Side-chain replacements in an antibody Fv against a Rhynchosporium protein

The starting design was an antibody Fv that sat with its heavy-chain loops across a helical face of the target and its light chain at the edge of that face. The target was a Rhynchosporium protein related to serine proteinase inhibitor IA-2, or possibly one domain of it. All structures and changes in binding described here came from a computational model of predicted interfaces, and none was measured.

Target sequence: MKFTIFSVLALATAALAVTTPQKSIIVSWPDNTPSHIITEAMDKIKAAGGMITHEYKLIQGFAAQCPVKFLQEFRITGTEWNMAVEEDQMVSINSGS

Starting design: VH: EVQLQQSGAELVKAGASVKLSCPASGLTFRFYNMHWVKQRPEQGLEWIGRIFPALGLTKFDPKFQGKATITADTSSNTAYLQLSSLTSEDTAVYYCAREKRGSFEYWGQGTTLTVSS VL: DIQMTQSSSSFSVSLGDRVTITCKATEDINGFVAWYQQKPGSAPRLLISGASKLQTGVPSRFSGSGSGKDYTLSITSLQTEDVATYYCQQIYNSLTTFGGGTKLEIK

Predicted complex (target, then binder):
């Protein structure tokens, strides 16, 4: 009884987590890039509906979730500063078939 | 090929607001920061702020917070500068400029604003 | 905020002179400096980016140099069309700032 109710609530809360499709990316720049270029790139991803997942210490870059519909525009914005974008392959949590 | 054709001179009473326009011709309007620069008579250049048109992201010099508003219309490739609560200190030439690698490579011709009492 | 100081507001110069205009930043800006020329009644024109990179169409008598906090714009063999006001700009951080300008006048 209690276990069944808890399972239903867990499913309902998971179903309410609707977001725009996201892609995991790793973003980096050459070592001599002005720091505000990195900060502005993070701001663009956040404004587009993404999120920054990790800011790297050893390289100029970060990991992020980026809306799929913004990713092409984001790549264009970085060409002047030789921004590199690597897309991670996202594995579905429910990929067990 | 990028051209910034700013709107014509404005004469406006103190206390009013004004909105200056900077139509740009160029295919990359959305993806480059557009800047506004103030120059009072016989004075130097003062950076006001910028906008990233694709997302409407702005940044301002603290001196212009509350004075200036910057917007962009990507359908008409036009950046705008709105100045509120005008005083004689706002009498100046206002330039729009497009950034390339941090430098302002393209400049509009400037719009002269005169604020009368 | 990073402030840019051009110590001389004006120079009296003669045609053919070598002219050096200086600009000092309050912080190390790692060469992220631009230089502009402005003639009366006209918009500024970009001359140099990245402290030393001459822009297309700018005469080779213009050059830029410097590092850290200290930067210079040099004009060798001054021409009449070089009579203008010159501004430095730091492009190191998002609150970009201009120097106060240096006006060249023929004497």
């Amino acid at each position: 009884m209690k276990f069944t109710i808890f399972s239903v609530l867990a499913l309902a809360t998971a179903a309410l987590a609707v977001t725009t499709p996201q892609k995991s990316i790793i973003v980096s720049w050459p070592d001599n890039t002005p720091s505000h270029i990195i900060t502005e790139a993070m701001d663009k991803i956040k404004a587009a509906g993404g999120m920054i997942t990790h800011e790297y210490k050893l390289i100029q870059g970060f990991a992020a979730q980026c809306p799929v519909k913004f990713l092409q525009e984001f790549r264009i914005t970085g060409t002047e500063w030789n921004m590199a974008v690597e897309e991670d392959q996202m594995v579905s949590i429910n990929s067990g078939s | 090929e990028v051209q910034l054709q700013q709107s014509g001179a404005e004469l406006v009473k103190a206390g009013a607001s004004v909105k200056l326009s900077c139509p740009a011709s160029g295919l990359t309007f959305r993806f480059y920061n557009m800047h506004w620069v103030k120059q009072r008579p016989e004075q130097g250049l003062e950076w006001i702020g910028r906008i990233f048109p694709a997302l409407g992201l702005t940044k301002f010099d603290p001196k212009f917070q509350g004075k200036a508003t910057i917007t962009a219309d990507t359908s008409s490739n036009t950046a705008y500068l709105q100045l509120s609560s005008l005083t004689s200190e706002d009498t100046a030439v206002y330039y729009c400029a497009r950034e390339k690698r941090g430098s302002f490579e393209y400049w509009g011709q400037g719009t002269t604003l005169t604020v009368s009492s | 905020d990073i402030q840019m100081t051009q110590s001389s507001s004006s120079f009296s110069v003669s045609l053919g002179d070598r002219v050096t205009i200086t600009c000092k930043a309050t912080e190390d800006i790692n060469g992220f400096v631009a230089w502009y020329q402005q003639k009366p009644g006209s918009a500024p024109r970009l001359l140099i980016s990245g402290a030393s990179k001459l822009q297309t169409g700018v005469p080779s008598r213009f050059s830029g140099s410097g590092s850290g906090k200290d930067y210079t714009l040099s004009i060798t063999s001054l021409q009449t069309e070089d009579v203008a006001t010159y501004y430095c700009q730091q492009i190191y951080n998002s609150l970009t700032t201009f120097g106060g300008g240096t006006k060249l006048e023929i004497k």

Binder residues carry the prefix H: or L: for the heavy or light chain, target residues carry none, and numbering runs sequentially along each chain.

In CDR-H1, H:Arg30 formed a salt bridge with Glu73, H:Phe31 lay against Glu73, Ile76 and Thr77, and H:Tyr32 rested on Glu80. In CDR-H2, H:Arg50 paired with Glu40, while H:Phe52, H:Leu55 and H:Leu57 covered the helical surface around Lys44. H:Arg101 of CDR-H3 hydrogen-bonded to Glu80 and leaned on Trp81, both loop residues. The light chain set L:Phe32 against Pro34 and Trp81, and met His36 through the backbone of L:Ile91 and through L:Ser94. Each trial was built on, and compared with, the best design so far, called the working design.

The first trial altered the binder by H:F31W and H:Y32L in CDR-H1 and L:F32A in CDR-L1. Its predicted grip on the target was thereby loosened. The replacements enlarged the ring beside Ile76 and removed those lying on Glu80 and Trp81. The variant could not be placed with confidence, so its contacts were unknown, and no single change could be blamed.

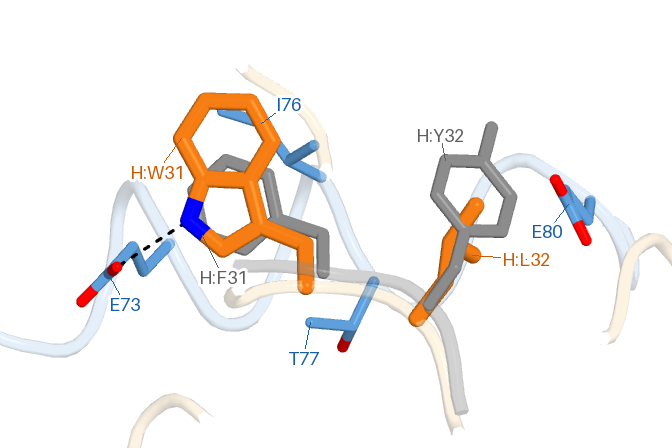
H:F31W and H:Y32L beside Glu73, Ile76, Thr77 and Glu80, with old side chains in gray, new ones in orange and target residues in blue. Each close-up shows one of several predicted models, with close polar atoms joined by dashes; the text counts only contacts that most of the models share.

Binding was next evaluated for H:K100Y in CDR-H3, L:F32Y, and L:S94D in CDR-L3, which together were predicted to hurt it severely. H:Lys100 had only grazed Glu80, though its charge may have suited that acidic neighbour. The other replacements added a hydroxyl near Trp81 and a carboxylate near His36. No reliable arrangement emerged to distinguish their effects.

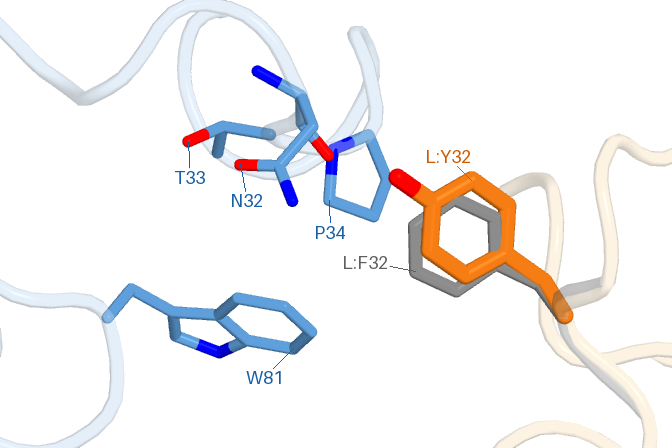
L:F32Y, with the variant laid onto the earlier pose, near Asn32, Thr33, Pro34 and Trp81.

Per the model, binding after H:L55M in CDR-H2 moved neither up nor down. Methionine kept the leucine's contacts with Lys44, Ala48 and Phe70 and also reached Ala47, while H:Phe52 lost touch with Thr77. This largely nonpolar patch apparently accepted either greasy side chain, and the starting design was retained.

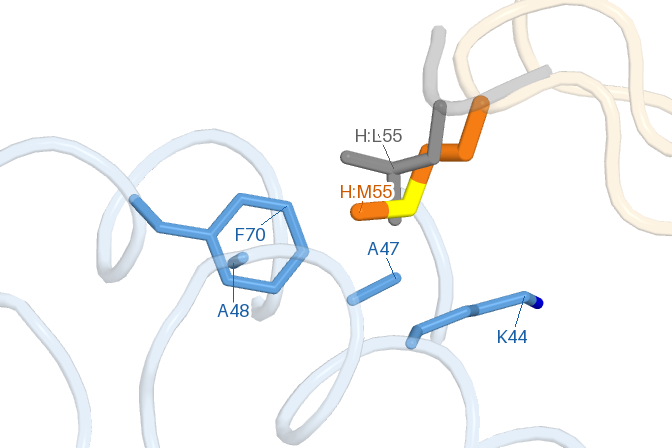
H:L55M among Lys44, Ala47, Ala48 and Phe70.

There was reason to expect that H:L57W, in the same loop, would make binding much weaker. Leucine had fitted against Asp43, Lys44 and Ala47, whereas the tryptophan variant found no dependable pose. A rigid indole was probably too large for a position so close to the helix.

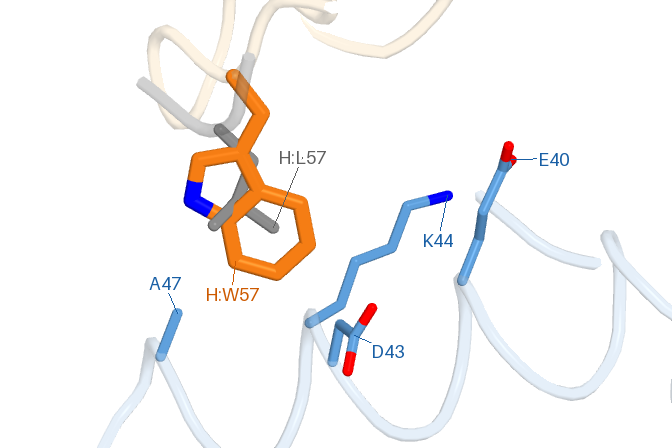
H:L57W beside Glu40, Asp43, Lys44 and Ala47.

The L:F32I variant was predicted to bind less avidly than the working design. Phenylalanine had presented a flat face to Pro34 and Trp81, and with isoleucine the complex became uncertain. Since both are hydrophobic, the result suggested that these cyclic target residues favored an aromatic partner.

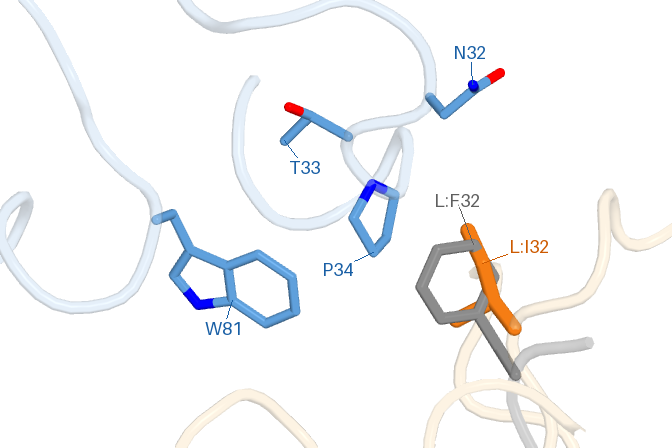
L:F32I near Asn32, Thr33, Pro34 and Trp81.

The binder was then altered by H:Y32I, L:F32L and L:S94R, and its modelled grip slackened. Aliphatic groups took the place of the rings on Glu80 and on Pro34 and Trp81, and a long cation replaced the small serine at His36. The outcome agreed with a need for a ring at L:32, but without a trustworthy structure the other replacements could not be cleared.

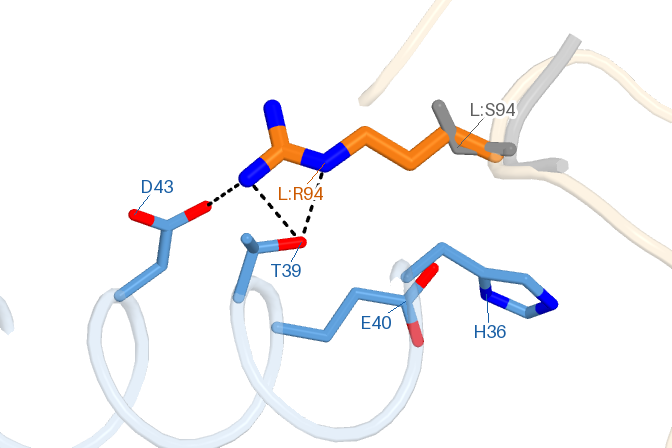
L:S94R near His36, Thr39, Glu40 and Asp43.

When H:L57D was evaluated with L:I91N and L:S94Q in CDR-L3, predicted binding suffered heavily. Aspartate put a negative charge where leucine had lain against Asp43, a plausible source of repulsion and lost packing. Both light-chain replacements affected residues touching His36, however, and the model offered no firm pose to separate these explanations.

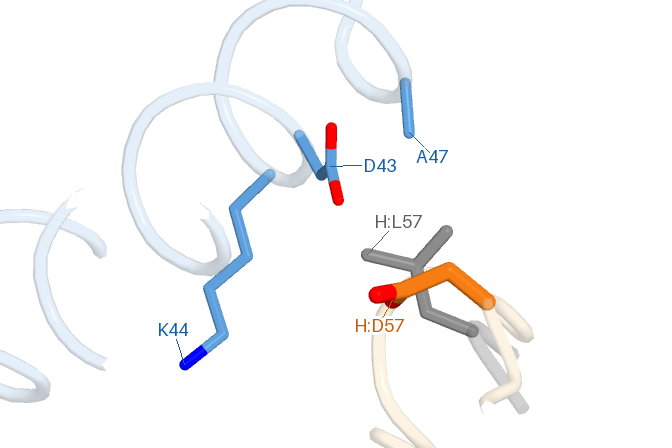
H:L57D beside Asp43, Lys44 and Ala47.

Per the model, binding after H:F31V moved sharply upward. Valine still met Glu73 and Ile76 but no longer reached Thr77, and H:Phe52 gained contact with Phe70. H:Tyr32 left Glu80, H:Leu57 left Asp43, and the backbone hydrogen bond from L:Ile91 to His36 disappeared. These contacts alone did not explain so large a gain, though the smaller side chain may have let the heavy chain settle more comfortably against the helix. This variant became the working design.

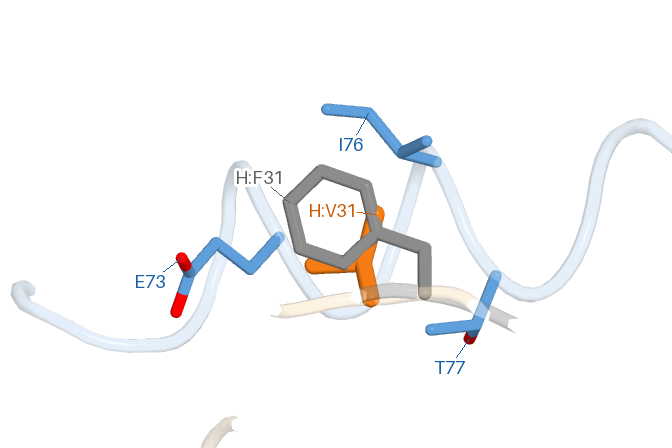
H:F31V beside Glu73, Ile76 and Thr77.

The replacement L:N30Q in CDR-L1 was expected to make binding neither stronger nor weaker. Both amides merely brushed Asn32 at the rim of the interface, where an extra methylene evidently offered little. It was not carried forward.

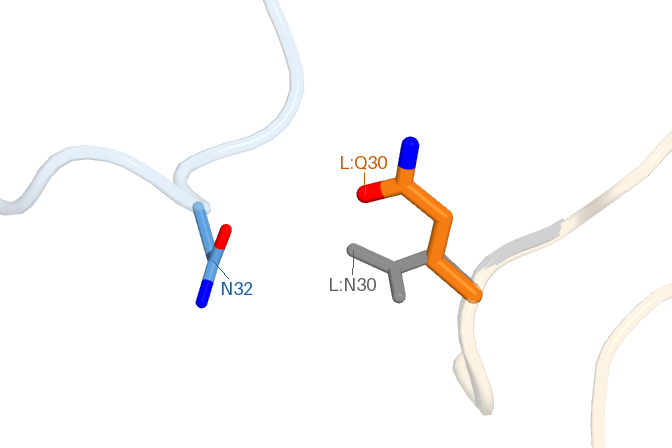
L:N30Q near Asn32.

A variant combining H:F52G, H:K100D and L:N93M, the last in CDR-L3, was predicted to bind less avidly than the working design. Glycine removed the ring that had spanned Lys44, Phe70 and Thr77. Aspartate reversed the charge of H:Lys100, which by then lay against Glu80, and methionine replaced an asparagine that had skimmed His36. The Fv adopted a different pose, with H:Gly52 faintly touching Glu86, L:Met93 faintly touching Lys23, and H:Asp100 making no lasting contact. Lost packing and charge repulsion were both possible causes.

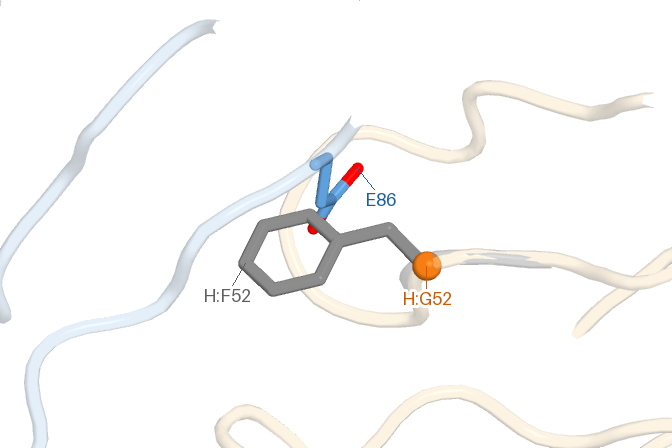
H:F52G near Glu86, with the old binder laid onto the new pose.

The binder was next altered by H:R30E, which greatly loosened its predicted grip. The salt bridge to Glu73 gave way to two carboxylates in close proximity. As this was the only replacement, it strongly suggested that charge complementarity mattered here, although the costs of losing the attraction and adding the repulsion could not be separated.

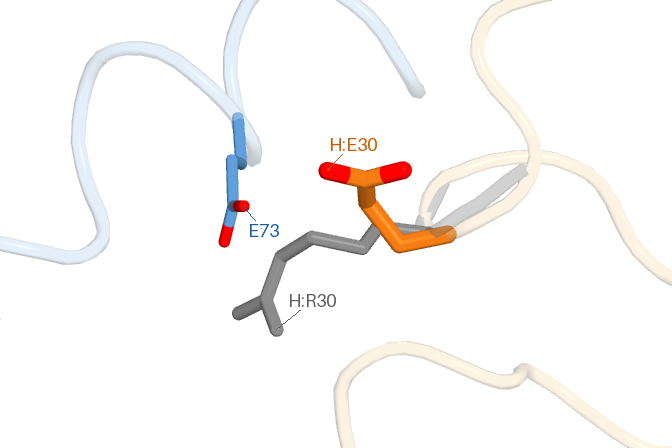
H:R30E beside Glu73.

Binding was evaluated for H:F52N together with L:Y92R and L:S94A in CDR-L3, a combination computed to do substantial harm. A small polar amide replaced the ring on Lys44, Phe70 and Thr77. L:Tyr92 had been hydrogen-bonding to His36 through its backbone, and L:Ser94 had rested on the same residue. No credible complex was obtained. Both variants lacking H:Phe52 had thus fared poorly, though neither tested its loss alone.

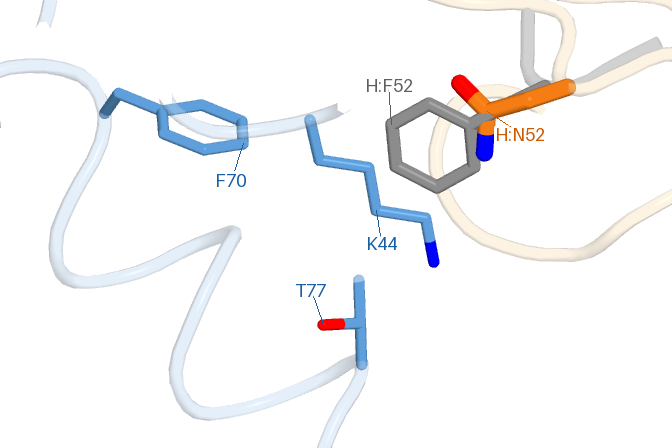
H:F52N near Lys44, Phe70 and Thr77.

With L:F32Y on its own, modelled binding held level. Tyrosine preserved the packing on Pro34 and Trp81 and added a hydrogen bond to the backbone of Asn32. The ring seemed to be what counted, perhaps because the new bond only replaced one to water. This also made tyrosine an unlikely sole cause of the loss in the second trial. The working design kept its phenylalanine.

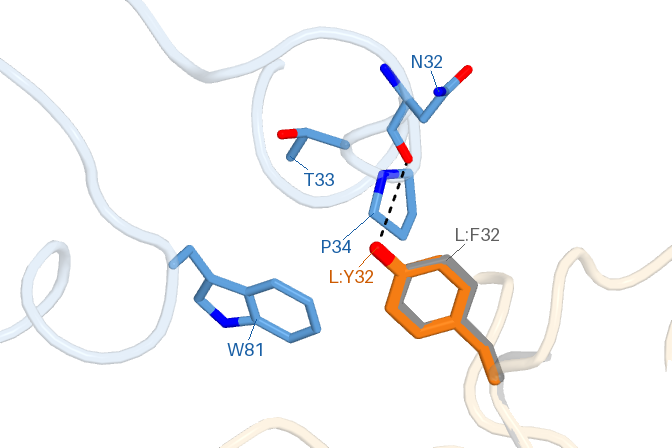
L:F32Y beside Asn32, Thr33, Pro34 and Trp81.

There was reason to expect that H:L55V, H:R101K and L:S94D together would make binding stronger. Valine stayed on Ala47, Ala48 and Phe70 but withdrew from Lys44. Lysine retained the packing on Glu80 and Trp81 and the hydrogen bond from its own backbone to Glu80, while losing arginine's bond to that residue's backbone. Aspartate rested on His36, although near the like charge of Glu40. Elsewhere, H:Asn33 gained a hydrogen bond to Glu40 and H:Leu57 returned to Asp43. The shorter heavy-chain residues may have allowed a closer fit, but no replacement could be credited individually. All three entered the working design, including the L:S94D that had fared poorly in different company.

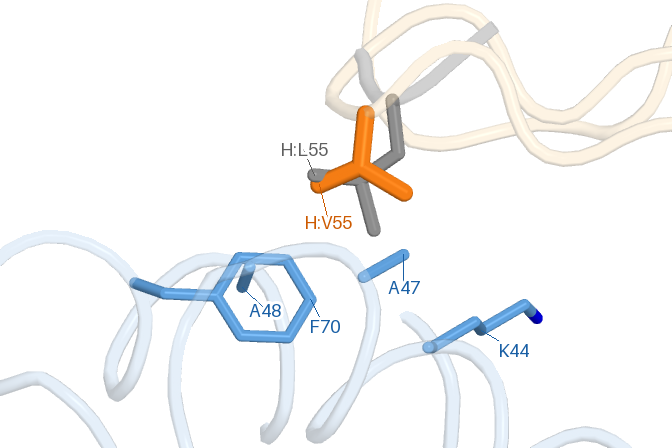
H:L55V near Lys44, Ala47, Ala48 and Phe70.

The L:I91S variant was expected to bind about as well as the working design. Isoleucine now scarcely met His36, whereas serine restored the backbone hydrogen bond, and L:Tyr92 came to rest on Pro34. These contacts brought no evident benefit, suggesting that this side chain mattered little, and the replacement was left out.

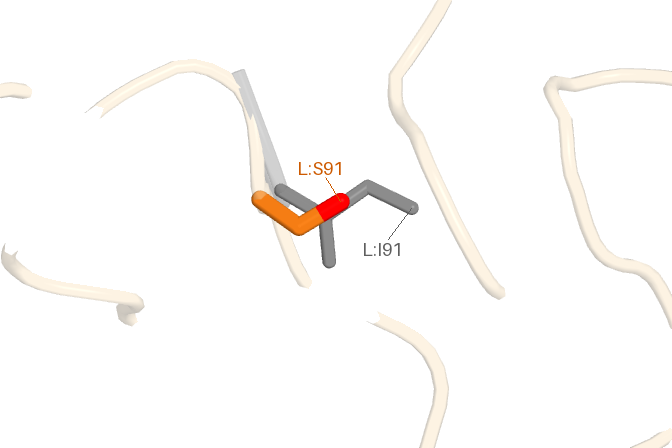
L:I91S, with no target residue close enough to be drawn.

The best design overall therefore carried H:F31V, H:L55V, H:R101K and L:S94D. It had a confidently modelled interface and was predicted to bind far better than the starting design.

Final design: VH: EVQLQQSGAELVKAGASVKLSCPASGLTFRVYNMHWVKQRPEQGLEWIGRIFPAVGLTKFDPKFQGKATITADTSSNTAYLQLSSLTSEDTAVYYCAREKKGSFEYWGQGTTLTVSS VL: DIQMTQSSSSFSVSLGDRVTITCKATEDINGFVAWYQQKPGSAPRLLISGASKLQTGVPSRFSGSGSGKDYTLSITSLQTEDVATYYCQQIYNDLTTFGGGTKLEIK

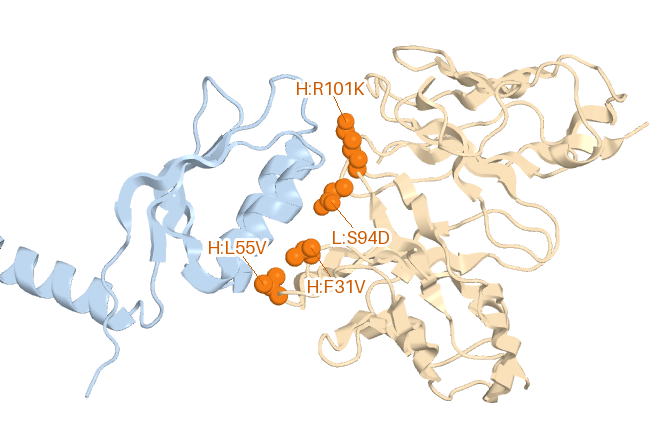
The final complex, with the target in pale blue, the binder in pale orange and side chains differing from the start as orange spheres.

Taken together, the predictions favored a positive charge at H:30 facing Glu73, a compact hydrophobic residue at H:31 beside Ile76, and an aromatic ring at L:32 against Pro34 and Trp81. The patch around Lys44, Ala47 and Phe70 appeared best served by modest nonpolar side chains at H:55 and H:57 and, less certainly, by phenylalanine at H:52. The favored design also met Glu40 with H:Arg50 and H:Asn33, Glu80 and Trp81 with a basic residue at H:101, and His36 with the L:Tyr92 backbone and L:Asp94, though none of these was tested alone. The predictions argued against an acid at H:30, a bulky ring at H:57 and an aliphatic residue at L:32, and gave no reward for extra hydrogen bonds at the light-chain rim.